Researcher: The binder covers a patch of helix, strand and loop, mostly near the C-terminal end of a 3-ketoacyl-ACP reductase from Acuticoccus.

The target sequence is MRRTALITGGSSGIGAAIARRFGYDGIRVLVHYRGGEQAAAGVVSDIEAAGGEAFAVEANVADSRAAPDLFDLAEARFGSVDILVNCAGILQEAPLAEVSDEMFEMVLAVNLYGSFHTMREAARRMKQGGRIVNVSSSELSLNMPGYSSYNATKGAVEAITRVLAKELGPKGITVNAVAVAPGSAECDSHVDRRGGILWRGSNDRAYRHCYPADDIVGLVKFLASEKAGWIHGQILRAHEAVT

The starting minibinder is MREFESEEEVLEFFRENAELALEVDDPEEVRELLEEVLQVAAAQEGGGAGVEFEPQSLEDLKEMARRFLEQVQ

How do they meet?

Modeller: The binder's second and third helices lie against the target's Leu219, Phe222 and Trp230, while the loop between them follows the strand bearing Leu236 and Arg237. All structures and outcomes here are computed, and none is confirmed by experiment.

Researcher: The binder's Met64, in the third helix, rests against the target's Trp230 and Gln234. How does p.Met64Gln affect binding?

Modeller: Predicted binding suffers relative to the starting design, which remains the current lead. The mutant has no reliable pose, but a polar amide probably suits the tryptophan ring less than methionine does.

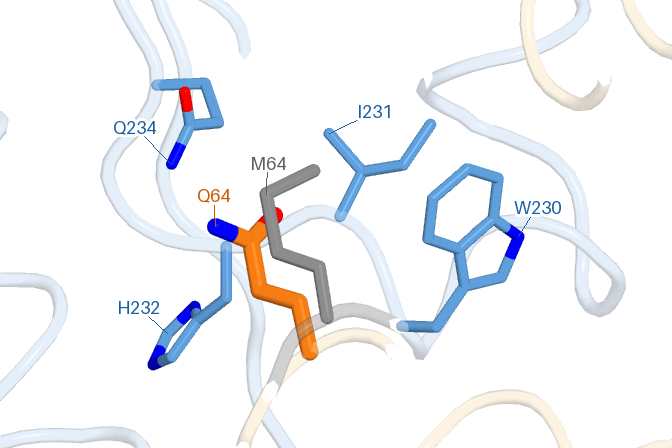
The p.Met64Gln site near Trp230 and Gln234, with the old side chain gray, the new one orange and target residues blue. Dashes in these pictures mark polar contacts in a single prediction; only those that persist from model to model count as bonds in the text.

Researcher: The binder's Glu45, in the second helix, forms salt bridges with the target's Arg21 and Lys221. In the binder's loop, Glu52 pairs backbones with Arg237, and Phe53 touches Leu236. Does p.Glu45Gly/p.Glu52Asp/p.Phe53Glu give better affinity?

Modeller: No, far poorer predicted affinity, and the placement is uncertain. Losing salt bridges, loosening a helix with glycine and putting charge beside leucine could each contribute.

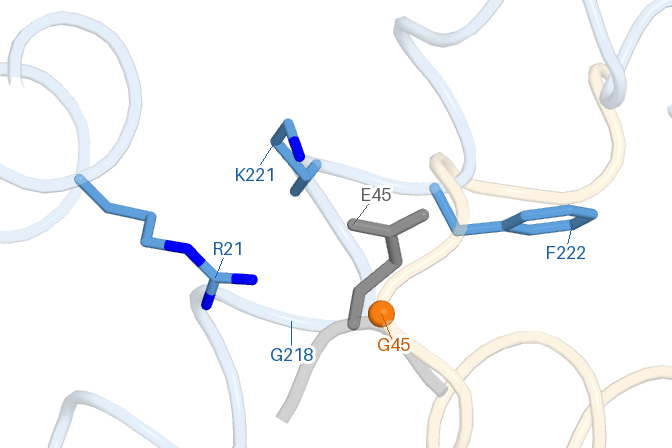
The p.Glu45Gly site near Arg21, Lys221 and Phe222, with the mutant laid onto the earlier pose.

Researcher: Again the binder's Phe53 meets Leu236, and its Met64 meets Trp230 and Gln234. How does p.Phe53Trp/p.Met64Tyr change binding?

Modeller: It erodes modelled binding. Trp53 reaches the target's Trp230 and Ile231 as well as Leu236. Tyr64 hydrogen-bonds to Gln234 and the His232 backbone but leaves Trp230. That loss may outweigh the gains, though the mutations can't be separated.

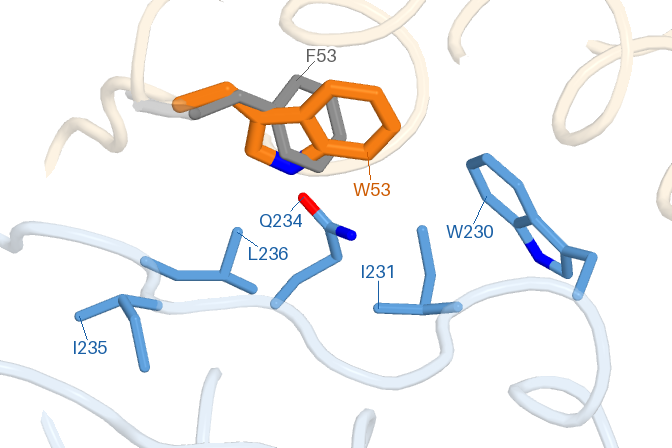
The p.Phe53Trp site near Trp230, Ile231 and Leu236.

Researcher: What does p.Phe53Ser alone do to affinity, removing the binder's ring from beside the target's Leu236?

Modeller: It sharply lowers predicted affinity, and no dependable pose emerges. Serine is small and polar, so the phenyl ring likely supplies nonpolar packing that steadies this loop.

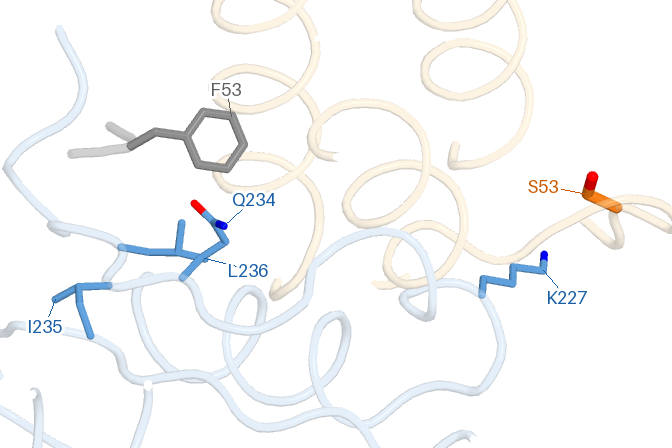
The p.Phe53Ser site near Gln234 and Leu236, with the mutant laid onto the earlier pose.

Researcher: The binder's Ala42, in the second helix, touches Leu219, and its Phe53 touches Leu236. Does p.Ala42Tyr/p.Phe53Lys show enhanced affinity over the current lead?

Modeller: No, it is predicted to be greatly diminished, with the docking unresolved. Losing Phe53 could suffice, as the serine mutant suggests, so this says little about Tyr42.

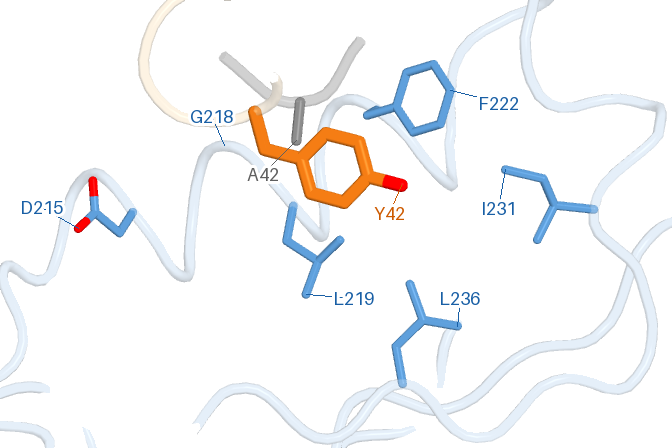
The p.Ala42Tyr site near Leu219 and Phe222.

Researcher: The binder's Glu45 pairs with Arg21 and Lys221. In its loop, Gly47 grazes Asp214, Asp215 and Gly218, and Ala49 rests on Asp215. Would p.Glu45Asp/p.Gly47Asp/p.Ala49His mature affinity?

Modeller: No, computed affinity erodes badly, and the pose can't be trusted. Asp47 may be repelled by the target's aspartates, and the shorter Asp45 may miss its partners, but no mutation is isolated.

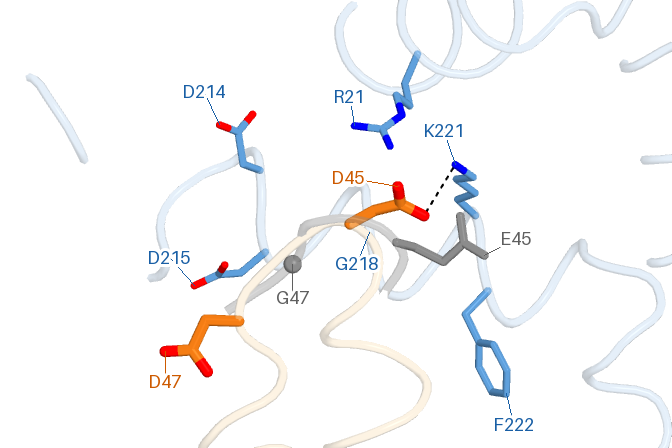
The p.Glu45Asp/p.Gly47Asp sites near Arg21, Asp214, Asp215 and Lys221.

Researcher: The binder's Asp26 sits in a loop with no lasting target contact. What is the effect of p.Asp26Ser?

Modeller: Predicted binding improves, and this mutant becomes the current lead. Ser26 also stays clear of the target, and the binder's Arg67 loses its contact with His232. The contacts don't explain the gain.

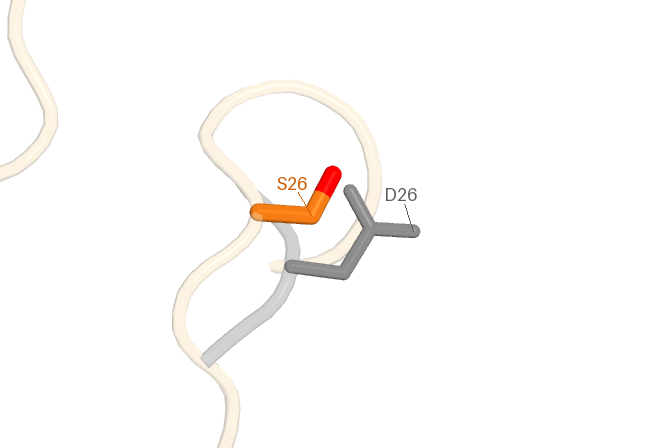
The p.Asp26Ser site, with no target residue close enough to draw.

Researcher: The backbone of the binder's Gly48, in the interface loop, hydrogen-bonds to Asp215, and Arg67 in the third helix lies on Trp230. Does p.Gly48Arg/p.Arg67Lys give better affinity?

Modeller: Yes, far better predicted affinity, so both mutations join the current lead. Lys67 keeps the Trp230 contact, Arg48 only brushes Asp215, Ala241 and Thr243, and the binder's Glu45 bridges to Arg21. Positive charge near Asp215 may help, but neither mutation can take the credit alone.

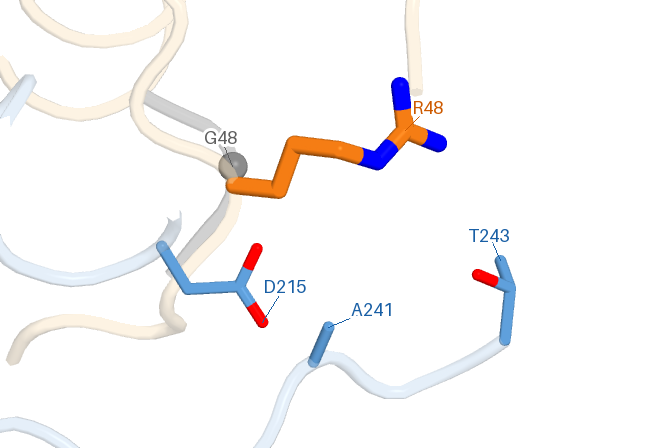
The p.Gly48Arg site near Asp215, Ala241 and Thr243.

Researcher: Now the binder's Ala42 touches Leu219, its Glu45 pairs with Arg21 and Lys221, and its Arg48 skims Asp215. How does p.Ala42Tyr/p.Glu45Arg/p.Arg48Gly change binding?

Modeller: It severely erodes modelled binding and leaves no credible pose. Arg45 would face positive target residues, Tyr42 may crowd the target's helix, and Arg48 is gone. Any of these could matter.

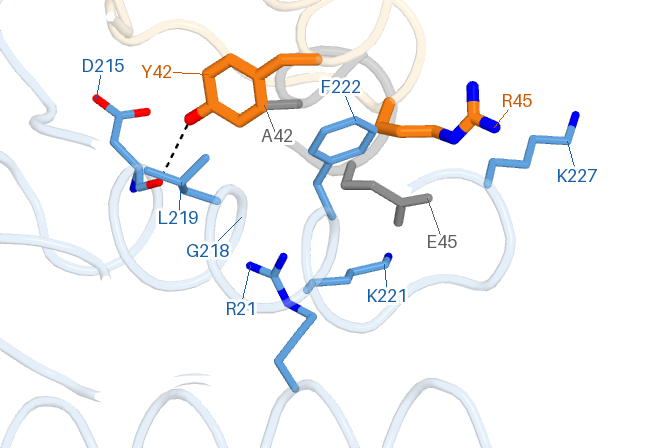
The p.Ala42Tyr/p.Glu45Arg sites near Arg21, Leu219, Lys221 and Phe222.

Researcher: In the binder's loop, Glu54 bridges to Arg162 and Arg237, touches Ile235 and sits near the like-charged Glu158. Its Gln56 hydrogen-bonds to Gln234. What does p.Glu54Asp/p.Gln56Asn do to affinity?

Modeller: It lowers predicted affinity. The salt bridges and the Gln234 bond survive, while Asp54 trades packing on Ile235 for a backbone hydrogen bond. The shorter side chains perhaps reach the same partners less comfortably.

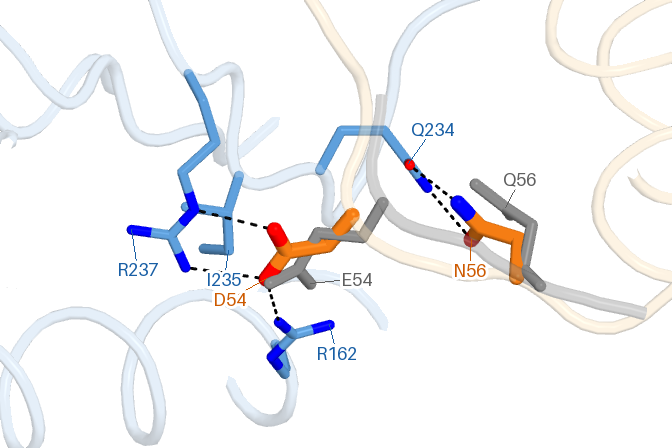
The p.Glu54Asp/p.Gln56Asn sites near Arg162, Gln234, Ile235 and Arg237.

Researcher: The binder's Leu38, in the second helix, nestles among Leu219, Phe222, Ile231 and Leu236. Does p.Leu38Ala show enhanced affinity?

Modeller: No, computed affinity is much diminished. Ala38 touches only Trp230, and the binder's Glu45 loses its Arg21 salt bridge. A methyl group probably leaves this hydrophobic pocket underfilled and lets the helix shift.

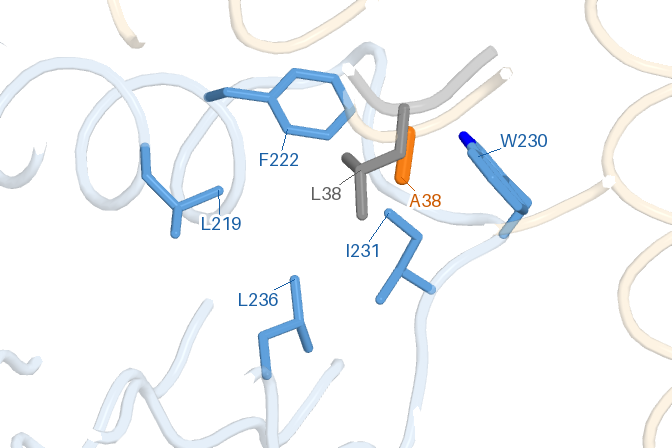
The p.Leu38Ala site near Leu219, Phe222, Trp230, Ile231 and Leu236.

Researcher: Would p.Leu38Tyr, replacing that leucine in the same nonpolar cluster, mature affinity?

Modeller: No, predicted affinity erodes steeply. Tyr38 keeps the leucine's partners and adds Trp230, but the binder's Ala42 loses Leu219 and its Glu45 loses the Arg21 bridge. With alanine also disfavoured, the pocket seems to need leucine's size and shape.

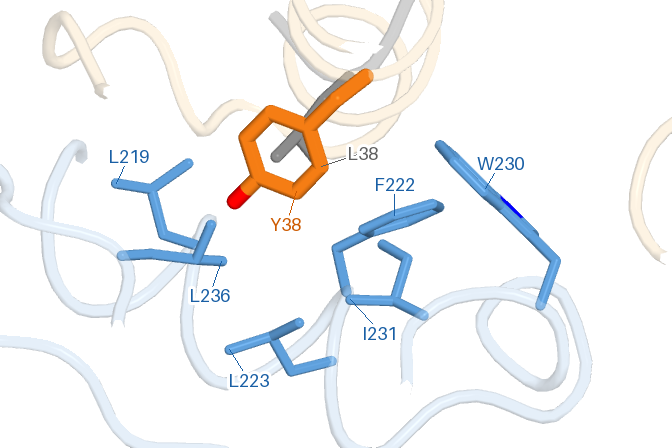
The p.Leu38Tyr site near Leu219, Phe222, Trp230, Ile231 and Leu236.

Researcher: The binder's Gln39, in the second helix, has no stable target contact, its Ala42 touches Leu219, and its Ala49 touches Asp215. What is the effect of p.Gln39Tyr/p.Ala42Val/p.Ala49Ile?

Modeller: Modelled binding improves, and all three enter the current lead. Ile49 spreads across the target's Tyr211, Asp215, Ile216, Leu219 and Ala238, Val42 adds Phe222, and Tyr39 makes no lasting contact. The binder's Arg48 gains a backbone bond to Asp215, while Glu45 gives up its Arg21 bridge. Burying more nonpolar surface is the likely benefit.

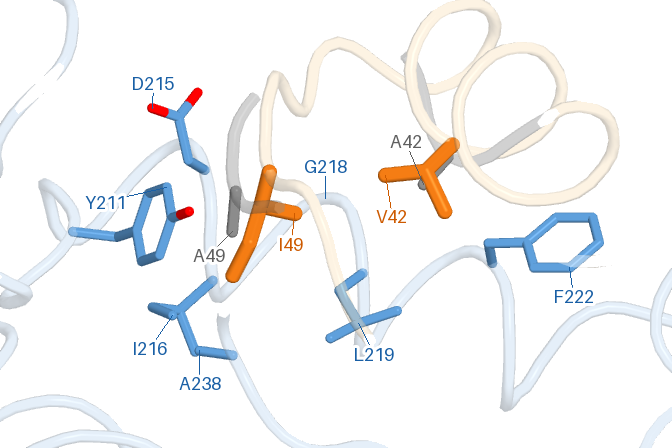
The p.Ala42Val/p.Ala49Ile sites near Tyr211, Ile216, Leu219, Phe222 and Ala238.

Researcher: The binder's Glu45 now lies on Phe222 and bridges to Lys221 and Lys227. Its Glu52 pairs backbones with Arg237 and touches His239. Does p.Glu45Leu/p.Glu52Asp give better affinity?

Modeller: No, far poorer predicted affinity. Asp52 keeps its contacts and adds a hydrogen bond to His239. Leu45 still lies against Lys221 and Phe222 but cannot form salt bridges. That is the likelier cost, though the mutations come together and the binder's Ile49 also slips off Leu219.

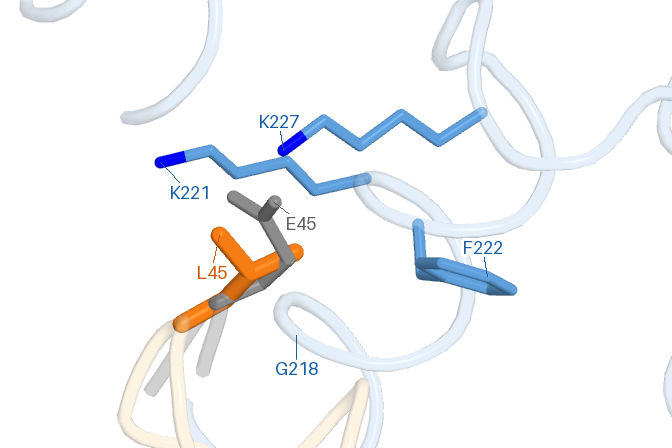
The p.Glu45Leu site near Lys221, Phe222 and Lys227.

Researcher: The binder's Ile49 covers Tyr211, Asp215, Ile216, Leu219 and Ala238. How does p.Ile49Ala change binding?

Modeller: It strongly erodes computed binding. Ala49 retains only Asp215, and the binder's Val51 moves from Leu236 and Arg237 to Leu219. This isolates position 49, suggesting that isoleucine anchors the loop and accounts for at least part of the triple mutant's gain.

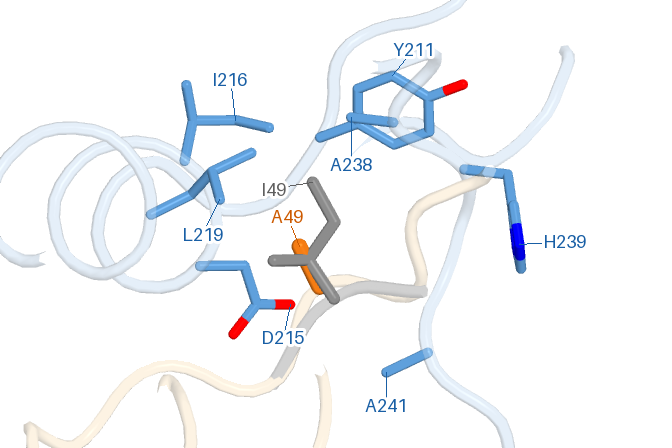
The p.Ile49Ala site near Tyr211, Asp215, Ile216, Leu219 and Ala238.

Researcher: The binder's Arg48 hydrogen-bonds to Asp215 through its backbone. What does p.Arg48Ile do to affinity?

Modeller: It lowers predicted affinity. Ile48 keeps that bond, so the contacts don't account for the drop. Arginine may offer a loose attraction to Asp215, or branched isoleucine may suit the loop poorly.

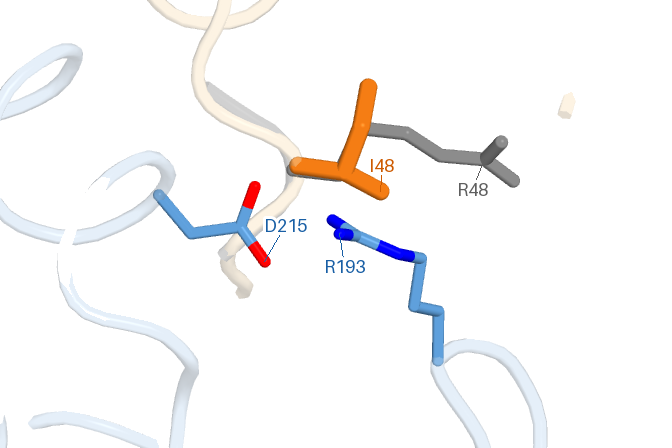
The p.Arg48Ile site near Arg193 and Asp215.

Researcher: Which design is best overall?

Modeller: The one carrying p.Asp26Ser/p.Gln39Tyr/p.Ala42Val/p.Gly48Arg/p.Ala49Ile/p.Arg67Lys. It is predicted to bind far better than the starting design, with a confidently modelled interface.

Its sequence is MREFESEEEVLEFFRENAELALEVDSPEEVRELLEEVLYVAVAQEGGRIGVEFEPQSLEDLKEMARKFLEQVQ

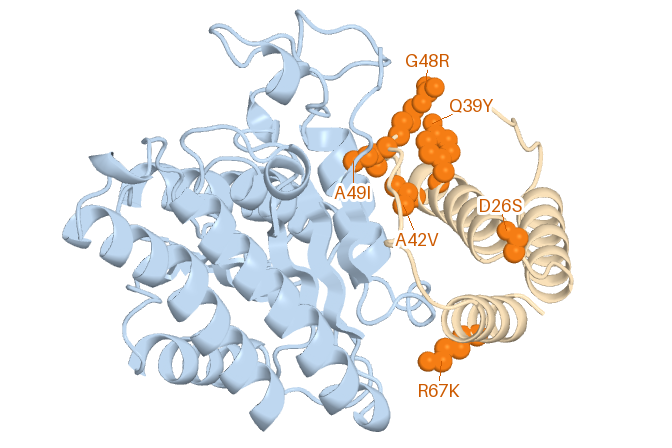
The final complex, with the target pale blue, the binder pale orange and side chains that differ from the start as orange spheres.

Researcher: What does this target want from a binder?

Modeller: The predictions favour well-fitted nonpolar side chains at the centre. The clearest cases are the binder's Leu38 against the target's Phe222, Ile231 and Leu236, its Ile49 against Tyr211, Ile216 and Leu219, and its Phe53 on Leu236. Met64 is preferred beside Trp230, which the binder's Val37, Lys67 and Phe68 also cover. Val42 fits against Leu219 and Phe222, though its own contribution is untested.

Around that centre, they favour the binder's Glu45 facing the target's lysines, Glu54 facing its arginines, Gln56 at Gln234 and Arg48 near Asp215. The binder's Gly50 and Glu52 hold backbone bonds to His239 and Arg237 in the best design.

They argue against shrinking binder positions 38, 49 or 53, putting tyrosine at 38, or making 53 or 64 polar. Less certainly, because these come only in combinations, they disfavour tyrosine at 42, replacing Glu45, an acid at 47, and shortening 54 and 56. Added contacts are not enough: Tyr38 and Trp53 each touch more of the target, yet both belong to mutants predicted to bind worse.